Client: The target is a cupin domain-containing protein from an unclassified Rathayibacter.

Target sequence: MAGGPGRRTEAYLFTAQPGQSDDVDFVHQGEEFVFVTEGTAMLTYADGASHTVSAGESITIETSRPHRWSVPADAGGAARYLLVTTPPGAPAG

Starting minibinder: EDFFKFKGPFTASEEAAEAFAESFLENEGADDATFELDLENEDGNYLTLILTFSKGEIILTIEGYDADEDEEFVYSYELKEGTLQ

Here is the predicted structure of the unmutated complex.
Amino acid sequence: MAGGPGRRTEAYLFTAQPGQSDDVDFVHQGEEFVFVTEGTAMLTYADGASHTVSAGESITIETSRPHRWSVPADAGGAARYLLVTTPPGAPAG
Amino acid sequence: EDFFKFKGPFTASEEAAEAFAESFLENEGADDATFELDLENEDGNYLTLILTFSKGEIILTIEGYDADEDEEFVYSYELKEGTLQ
Repeated sequence: MAGGPGRRTEAYLFTAQPGQSDDVDFVHQGEEFVFVTEGTAMLTYADGASHTVSAGESITIETSRPHRWSVPADAGGAARYLLVTTPPGAPAG
Repeated sequence: EDFFKFKGPFTASEEAAEAFAESFLENEGADDATFELDLENEDGNYLTLILTFSKGEIILTIEGYDADEDEEFVYSYELKEGTLQ
């Protein structure tokens, strides 16, 4: 049996330009921690709720809630952020 | 199931966050460099982000303290490139 307590969790560095967005909502088990190092990223839930996270800020979310990330089209520049998450699996349901 | 014990919010000044971000560009290909950033939290919790540049890899280490459990924790990850799709 492979792994230990962190084997399902992965970390990414995103760099994204204004107007870039995930094409689809993601749904997976676990949590997701994002810390923005530059610019502003936007989290949007399928029900329309949205949150912006700017440089120096973090957010932790439950990933079982359908969500996507984007950089606002009117942002002043690129966003760069660390994202620690359990990787996406099959959609819930 | 709240496996993440990143009790937030955690913040750093915008200037510190930007300086930390520049380490990615300035240390491309570095063989032995480490940078730290402490994130603030009011509740006695701490979170420290540590980048280690080694042999063409970037390792993100997250050290923290969970005041409710009186317990330190450490997670380490190979940092991968992410792409919005």

Consultant: Every structure and binding outcome here is predicted from a modelled interface, not measured.

Client: The first mutant is E14A/A21S/G82K. In the binder's first helix, E14 has no steady contact and A21 rests on target T37; loop residue G82 shares a backbone hydrogen bond with target L13. Is predicted binding stronger or weaker?

Consultant: Neither; about equal, so the starting design remains the baseline, our best so far. A14 meets target A55, S21 hydrogen-bonds to target T37, E38 and R80, and K82 lies against target Y12 and F14. Losses elsewhere, including binder L84's contact with target W69, may offset these gains.

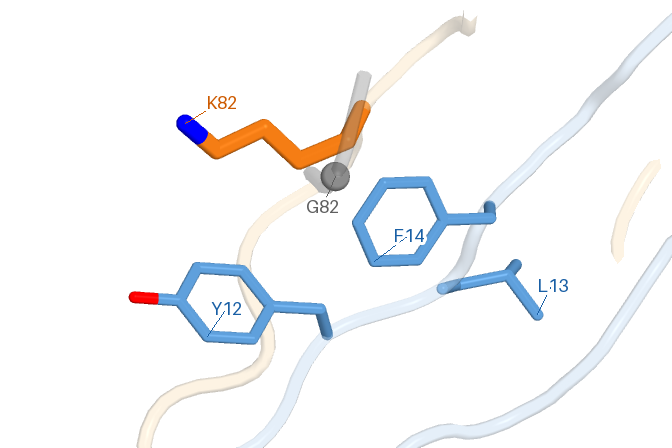
G82K near target Y12, L13 and F14, with the old side chain gray, the new one orange and target residues blue. Dashes in these pictures mark polar contacts in a single prediction; the discussion ignores those that don't recur across predictions.

Client: In the binder's loops, F4 covers target E31, E32 and F33, while T83 grazes target F14. Does predicted binding rise after F4G/A21S/T83D?

Consultant: No, it stays flat. G4 only brushes target E31, D83 remains peripheral, and S21 forms the same hydrogen bonds. Either the ring is dispensable or the serine compensates.

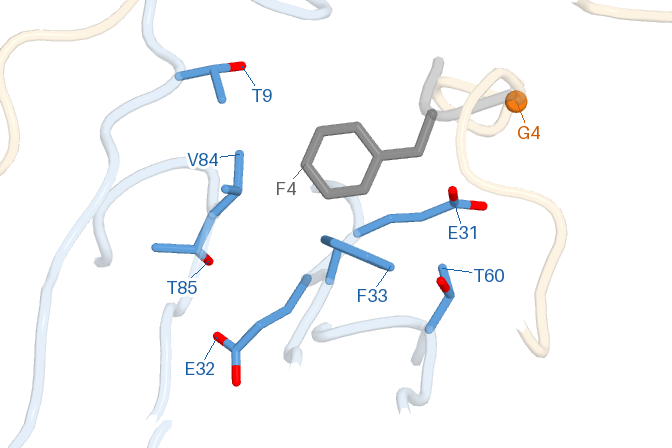
F4G near target E31, E32 and F33.

Client: Binder K80 forms a salt bridge with target E10 and backbone bonds with A11 and L13. Binder E81 skims target Y12 and L13, and L84 nestles among target F14, A16, Q20, S21, W69 and S70. What is the expected outcome of K80F/E81I/L84T?

Consultant: Probably greatly diminished binding, with no reliable pose. Phenylalanine cannot form the salt bridge and threonine is smaller and more polar than leucine, so either could be responsible.

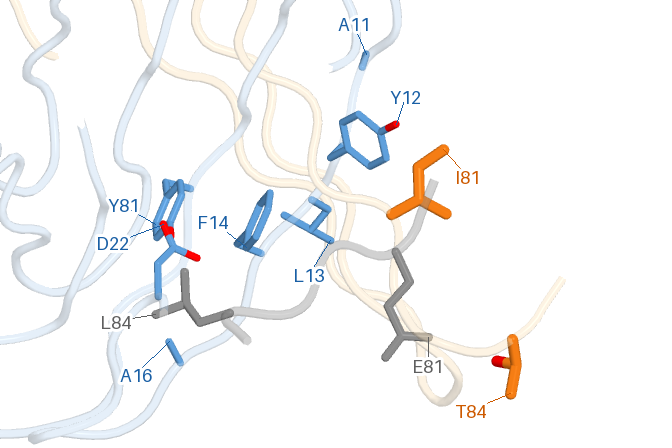
L84T and E81I overlaid on the baseline pose, near target Y12, L13, F14 and A16.

Client: Y77, in the binder's fourth strand, lies against target T9, E10, A11 and V84. Should A21S/Y77F/E81V bind worse than the baseline?

Consultant: No, it is predicted to bind about the same. F77 keeps those contacts except E10, V81 hardly reaches the target, and S21 bonds as before. The tyrosine hydroxyl appears unnecessary.

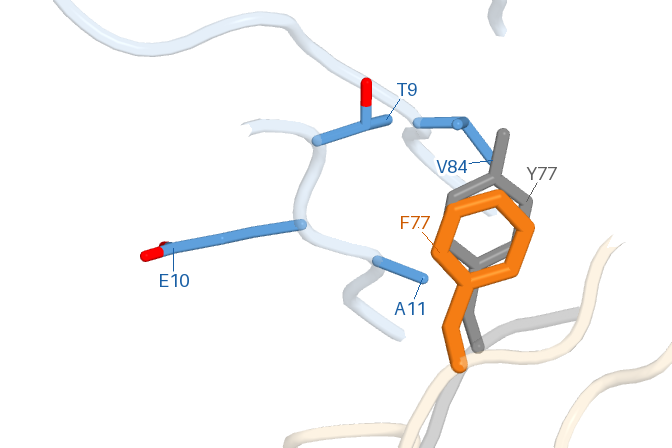
Y77F near target T9, E10, A11 and V84.

Client: Binder E1 grazes target E31, while the backbones of loop residues F10 and A12 bond to target S58 and G56, respectively. Is E1A/F10M/A12Y predicted to bind more tightly or more loosely?

Consultant: More loosely. A1 brushes target R7 and M10 loses the bonds to target S58. Y12 lies on target G56 and E57, still bonding to G56 but without the backbone pairing. Its bulk may push the loop off the target's strand.

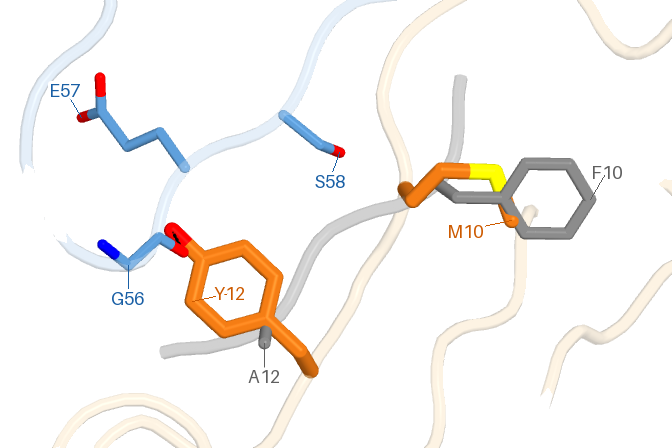
A12Y and F10M near target G56, E57 and S58, with the old binder overlaid on the new pose.

Client: Binder F6 touches target F33, and loop residue L79 sits against target A11, Y12, L13 and L82. For F6I/L79V/T83N, is predicted binding stronger or weaker?

Consultant: Neither; about equal. I6 leaves target F33, but binder F3 takes up contact there, and N83 stays marginal. V79 loses only target L82, suggesting that a smaller branched hydrophobe can serve.

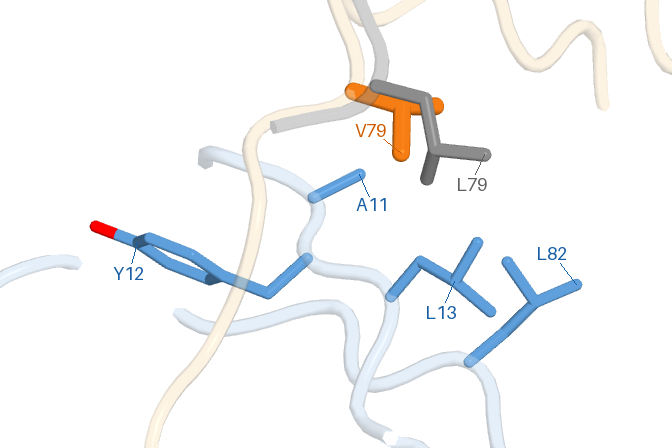
L79V near target A11, Y12, L13 and L82.

Client: L79Y/E81I/T83V replaces that same leucine and the binder's lightly engaged E81 and T83. Does predicted binding rise?

Consultant: No, it falls sharply, and no dependable pose emerges. Tyrosine may be too large for the leucine's site, though E81I also appears in both mutants that have lacked a pose.

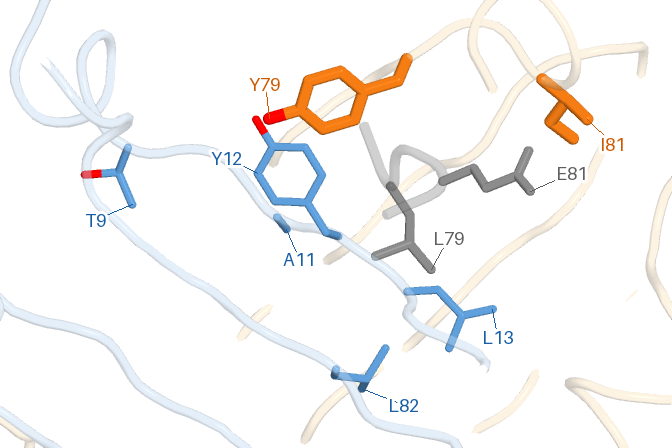
L79Y and E81I overlaid on the baseline pose, near target A11, Y12, L13 and L82.

Client: Binder Y77 lies by the target's T9 to A11 stretch, G82 pairs with target L13, and the terminal Q85 skims target S21, D22 and D23. What is expected of Y77V/G82R/Q85L?

Consultant: Probably unchanged binding. V77 loses target V84, which binder I62 now touches, and L85 has no steady partner. R82 rests on target Y12 and F14 and adds a backbone bond to T15. Position 77 apparently needs no ring.

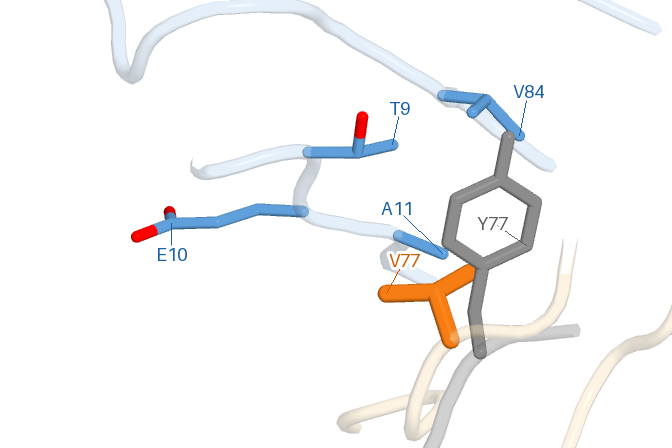
Y77V near target T9, E10, A11 and V84.

Client: L39, in the binder's first strand, touches target F35; E78 grazes target A11, and L79 sits by target L13. Should L39F/E78R/L79Y bind worse than the baseline?

Consultant: Yes, far worse in the prediction, and the binder docks differently. F39 meets target A11, R78 has no steady contact, and Y79 moves to target F35, T37, A55 and G56. This second setback with L79Y, now without E81I, strengthens the suspicion that the ring does not fit.

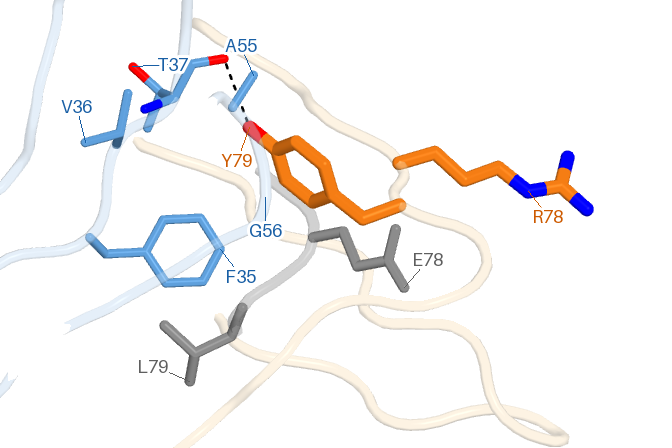
L79Y and E78R near target F35, T37, A55 and G56, with the old binder overlaid on the new pose.

Client: Y77F/G82K/Q85N revisits the binder positions beside target A11, L13 and D23, respectively. Is it predicted to bind more tightly or more loosely?

Consultant: Neither; about as well. F77 and K82 behave as before, while N85 pairs its backbone with target S21 and hydrogen-bonds to D23. These bonds lie at the exposed end of the chain, where competing water may limit their value.

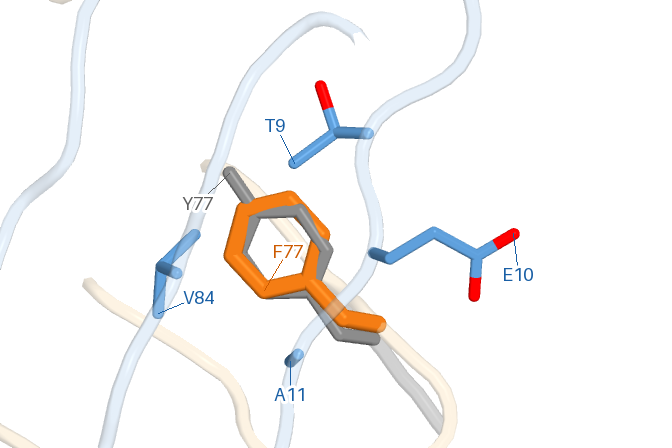
Y77F near target T9, E10, A11 and V84.

Client: Binder E18, in the first helix, grazes target T37, E78 skims target A11, and G82 pairs with target L13. For E18D/E78P/G82V, is predicted binding stronger or weaker?

Consultant: Neither; about equal. D18 and P78 remain marginal. V82 touches target F14 and makes backbone bonds with L13 and T15. Glycine, lysine, arginine and valine all keep the L13 bond, so the backbone is probably what matters here.

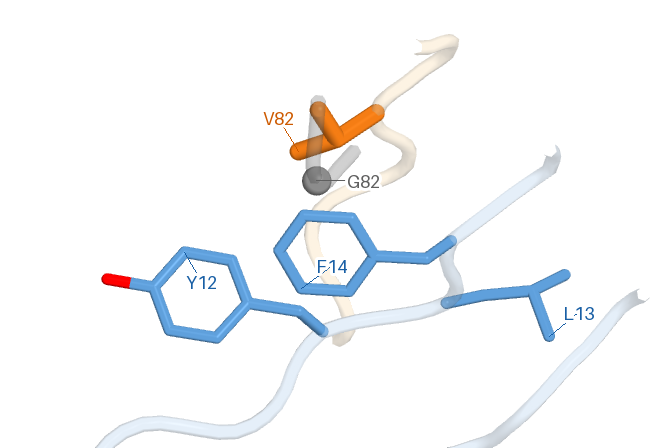
G82V near target Y12, L13 and F14.

Client: Binder E81, T83 and Q85 only brush the target, around L13, F14 and D23. Does predicted binding rise after E81V/T83N/Q85N?

Consultant: No, it stays flat. V81 and N83 remain at the margin, and N85 leans on target D23. These side chains seem to contribute little in this combination.

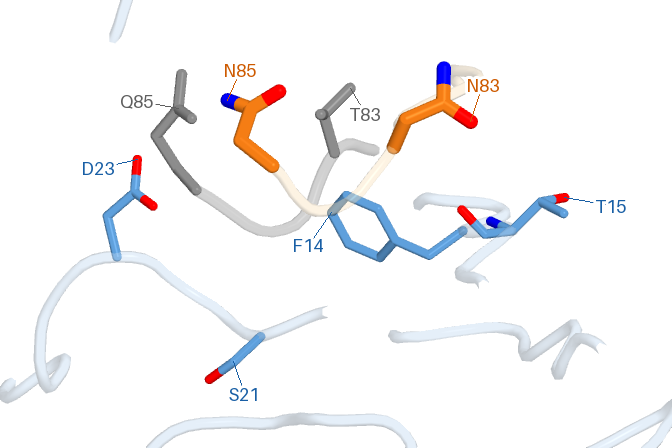
Q85N and T83N near target F14, T15, S21 and D23.

Client: F6M/E78K/L79E replaces the binder residues on target F33, beside A11, and against L13 and L82. What is the expected outcome?

Consultant: Probably greatly diminished binding, with no trustworthy pose. Other replacements at 6 and 78 have been tolerated, so I suspect L79E: burying a carboxylate among leucines costs it its water without supplying a partner.

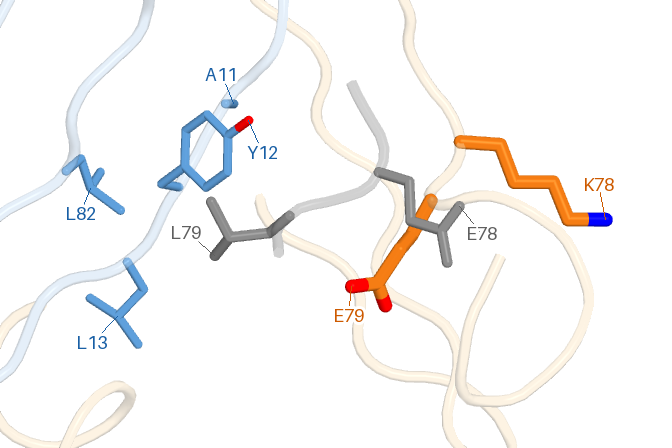
L79E and E78K overlaid on the baseline pose, near target A11, Y12, L13 and L82.

Client: Binder F4 covers target E31 to F33, A12 pairs with target G56, and L39 touches target F35. Should F4Q/A12S/L39F bind worse than the baseline?

Consultant: Yes, it is predicted to be worse. Q4 keeps only target E31, and F39 stays on target F35. S12 loses its pairing, as does binder F10 with target S58. Since glycine was tolerated at 4, the loosened loop or extra bulk at 39 seems the likelier cause.

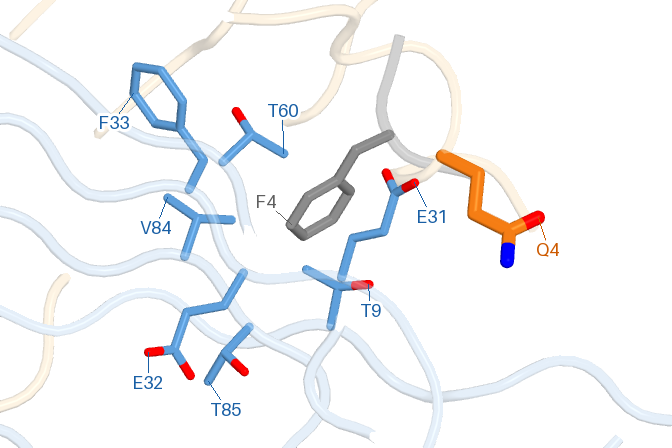
F4Q near target E31, E32 and F33.

Client: Binder P9 skims target S58, A12 pairs with target G56, and L84 fills the site around target F14 and A16. Is P9Q/A12Y/L84Q predicted to bind more tightly or more loosely?

Consultant: Far more loosely. Q9 stays peripheral, Y12 lies on target G56, and binder F10 again loses its bonds to target S58. Q84 makes no steady contact. The drop exceeds that of the earlier A12Y mutant, consistent with position 84 needing a hydrophobic side chain.

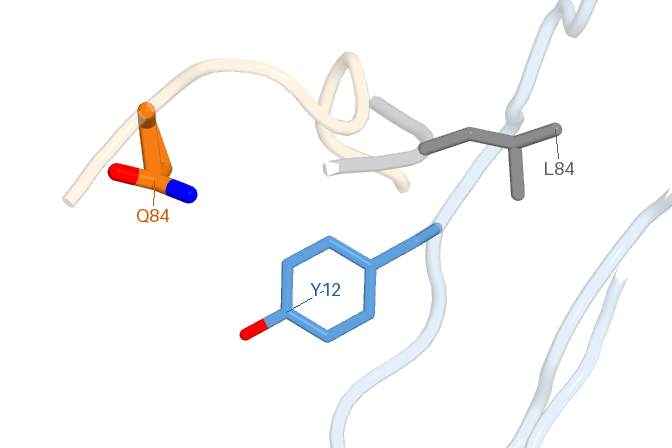
L84Q with target Y12, the old binder overlaid on the new pose.

Client: Binder L37 and L39 both rest on target F35, and K80 forms the salt bridge with target E10. For L37D/L39F/K80E, is predicted binding stronger or weaker?

Consultant: Weaker. D37 leaves target F35, while F39 stays. E80 keeps its backbone bonds but loses the salt bridge, putting one acid near another. That or the lost hydrophobic contact could explain the decline, and L39F has also appeared only in weaker mutants.

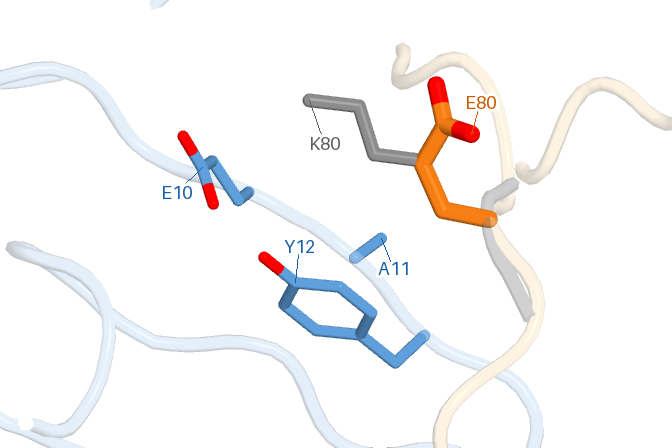
K80E near target E10, A11 and Y12.

Client: In the baseline, E14 has no steady partner, A21 rests on target T37, and Q85 skims target S21 to D23. Does predicted binding rise after E14A/A21S/Q85N?

Consultant: Yes, it rises, and this becomes the baseline. A14 meets target A55, and binder S21 bonds to target T37, E38 and R80. N85 pairs with target S21 and bonds to D23. Each replacement has appeared in mutants with no gain, so the benefit may come from securing helix and tail together.

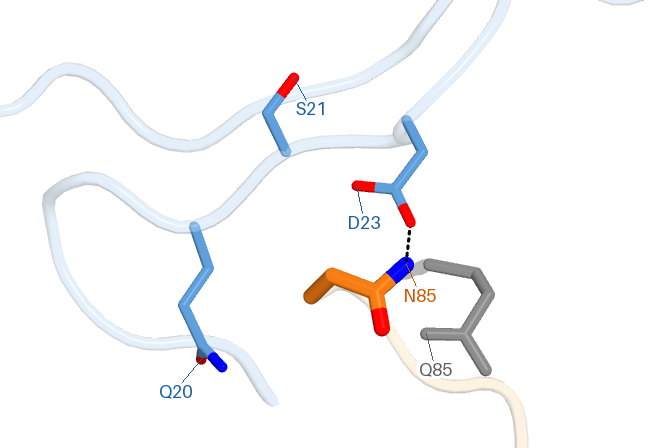
Q85N near target Q20, S21 and D23.

Client: In this baseline, L79 sits against target A11, Y12, L13 and L82, E81 grazes target Y12 and L13, and L84 contacts target F14, A16, Q20 to D22 and S70. What is expected of L79A/E81D/L84T?

Consultant: Probably greatly diminished binding. A79 reaches only target A11, D81 stays marginal, and T84 merely brushes target T15 and Q20. Shrinking both leucines likely leaves their sites underfilled.

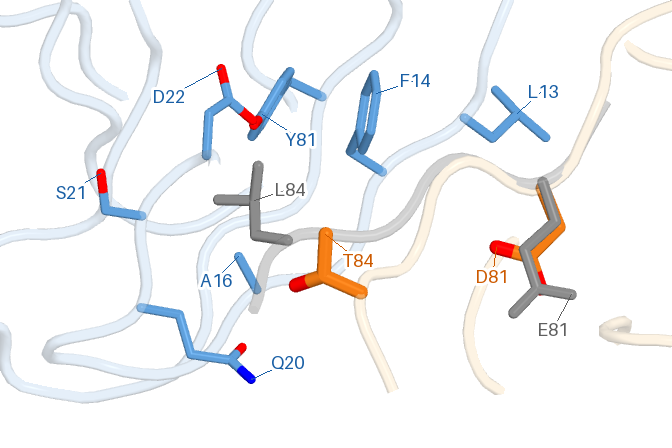
L84T and E81D near target L13, F14, A16 and Q20.

Client: Binder F24, in the first helix, touches target L13 and R80, while K5 and L51 have no steady target contact. Should K5R/F24Y/L51I bind worse than the baseline?

Consultant: No, it is predicted to bind better and becomes the baseline. Y24 keeps target L13 but not R80, R5 and I51 still lack steady contact, and binder F20 settles on target T37. The contacts do not explain the gain.

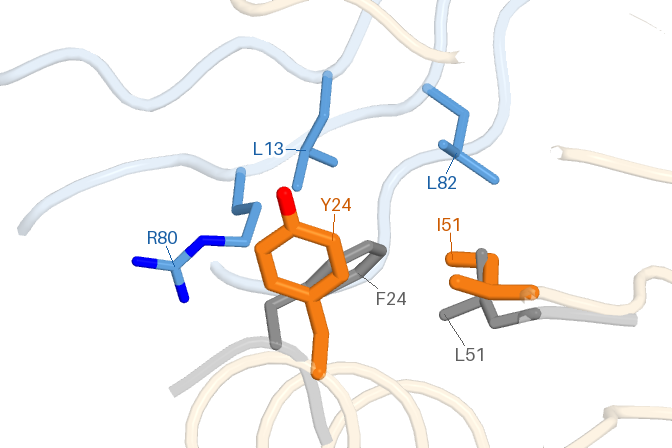
F24Y and L51I near target L13, R80 and L82.

Client: Which design is best overall?

Consultant: That one, carrying E14A/A21S/Q85N and K5R/F24Y/L51I. It has a confidently modelled interface and is predicted to bind far better than the start.

Final sequence: EDFFRFKGPFTASAEAAEAFSESYLENEGADDATFELDLENEDGNYLTLIITFSKGEIILTIEGYDADEDEEFVYSYELKEGTLN

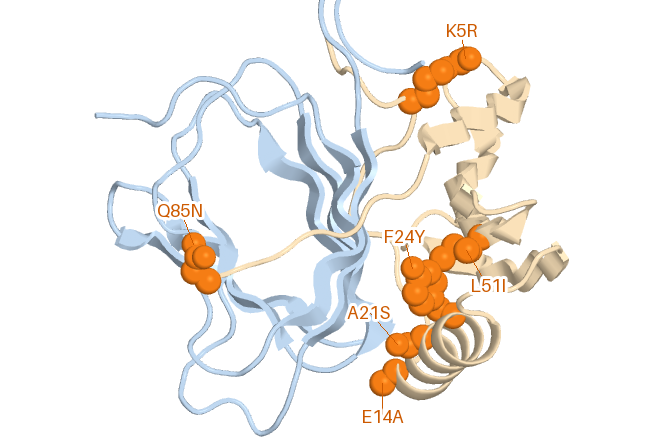
The final complex, with the target pale blue, the binder pale orange and side chains that differ from the start as orange spheres.

Client: What does this target want from a binder?

Consultant: The predictions favor a tail that pairs its backbone with target A11 and L13, held by hydrophobic side chains at binder 79 and 84. Leucine or valine suits 79, leucine suits 84, and lysine at 80 complements target E10. They also favor keeping the binder's A12 against target G56, and L37 and L39 on target F35.

Alanine at binder 14, serine at 21 and asparagine at 85 are favored together, as is the set of R5, Y24 and I51. Binder positions 77, 82 and 83 accept varied side chains.

The predictions argue against tyrosine, glutamate or alanine at 79, polar residues at 84, losing the lysine at 80, an acid at 37, and larger residues at 12 or 39. Because every mutant combines several replacements, these preferences are inferred from patterns rather than isolated effects.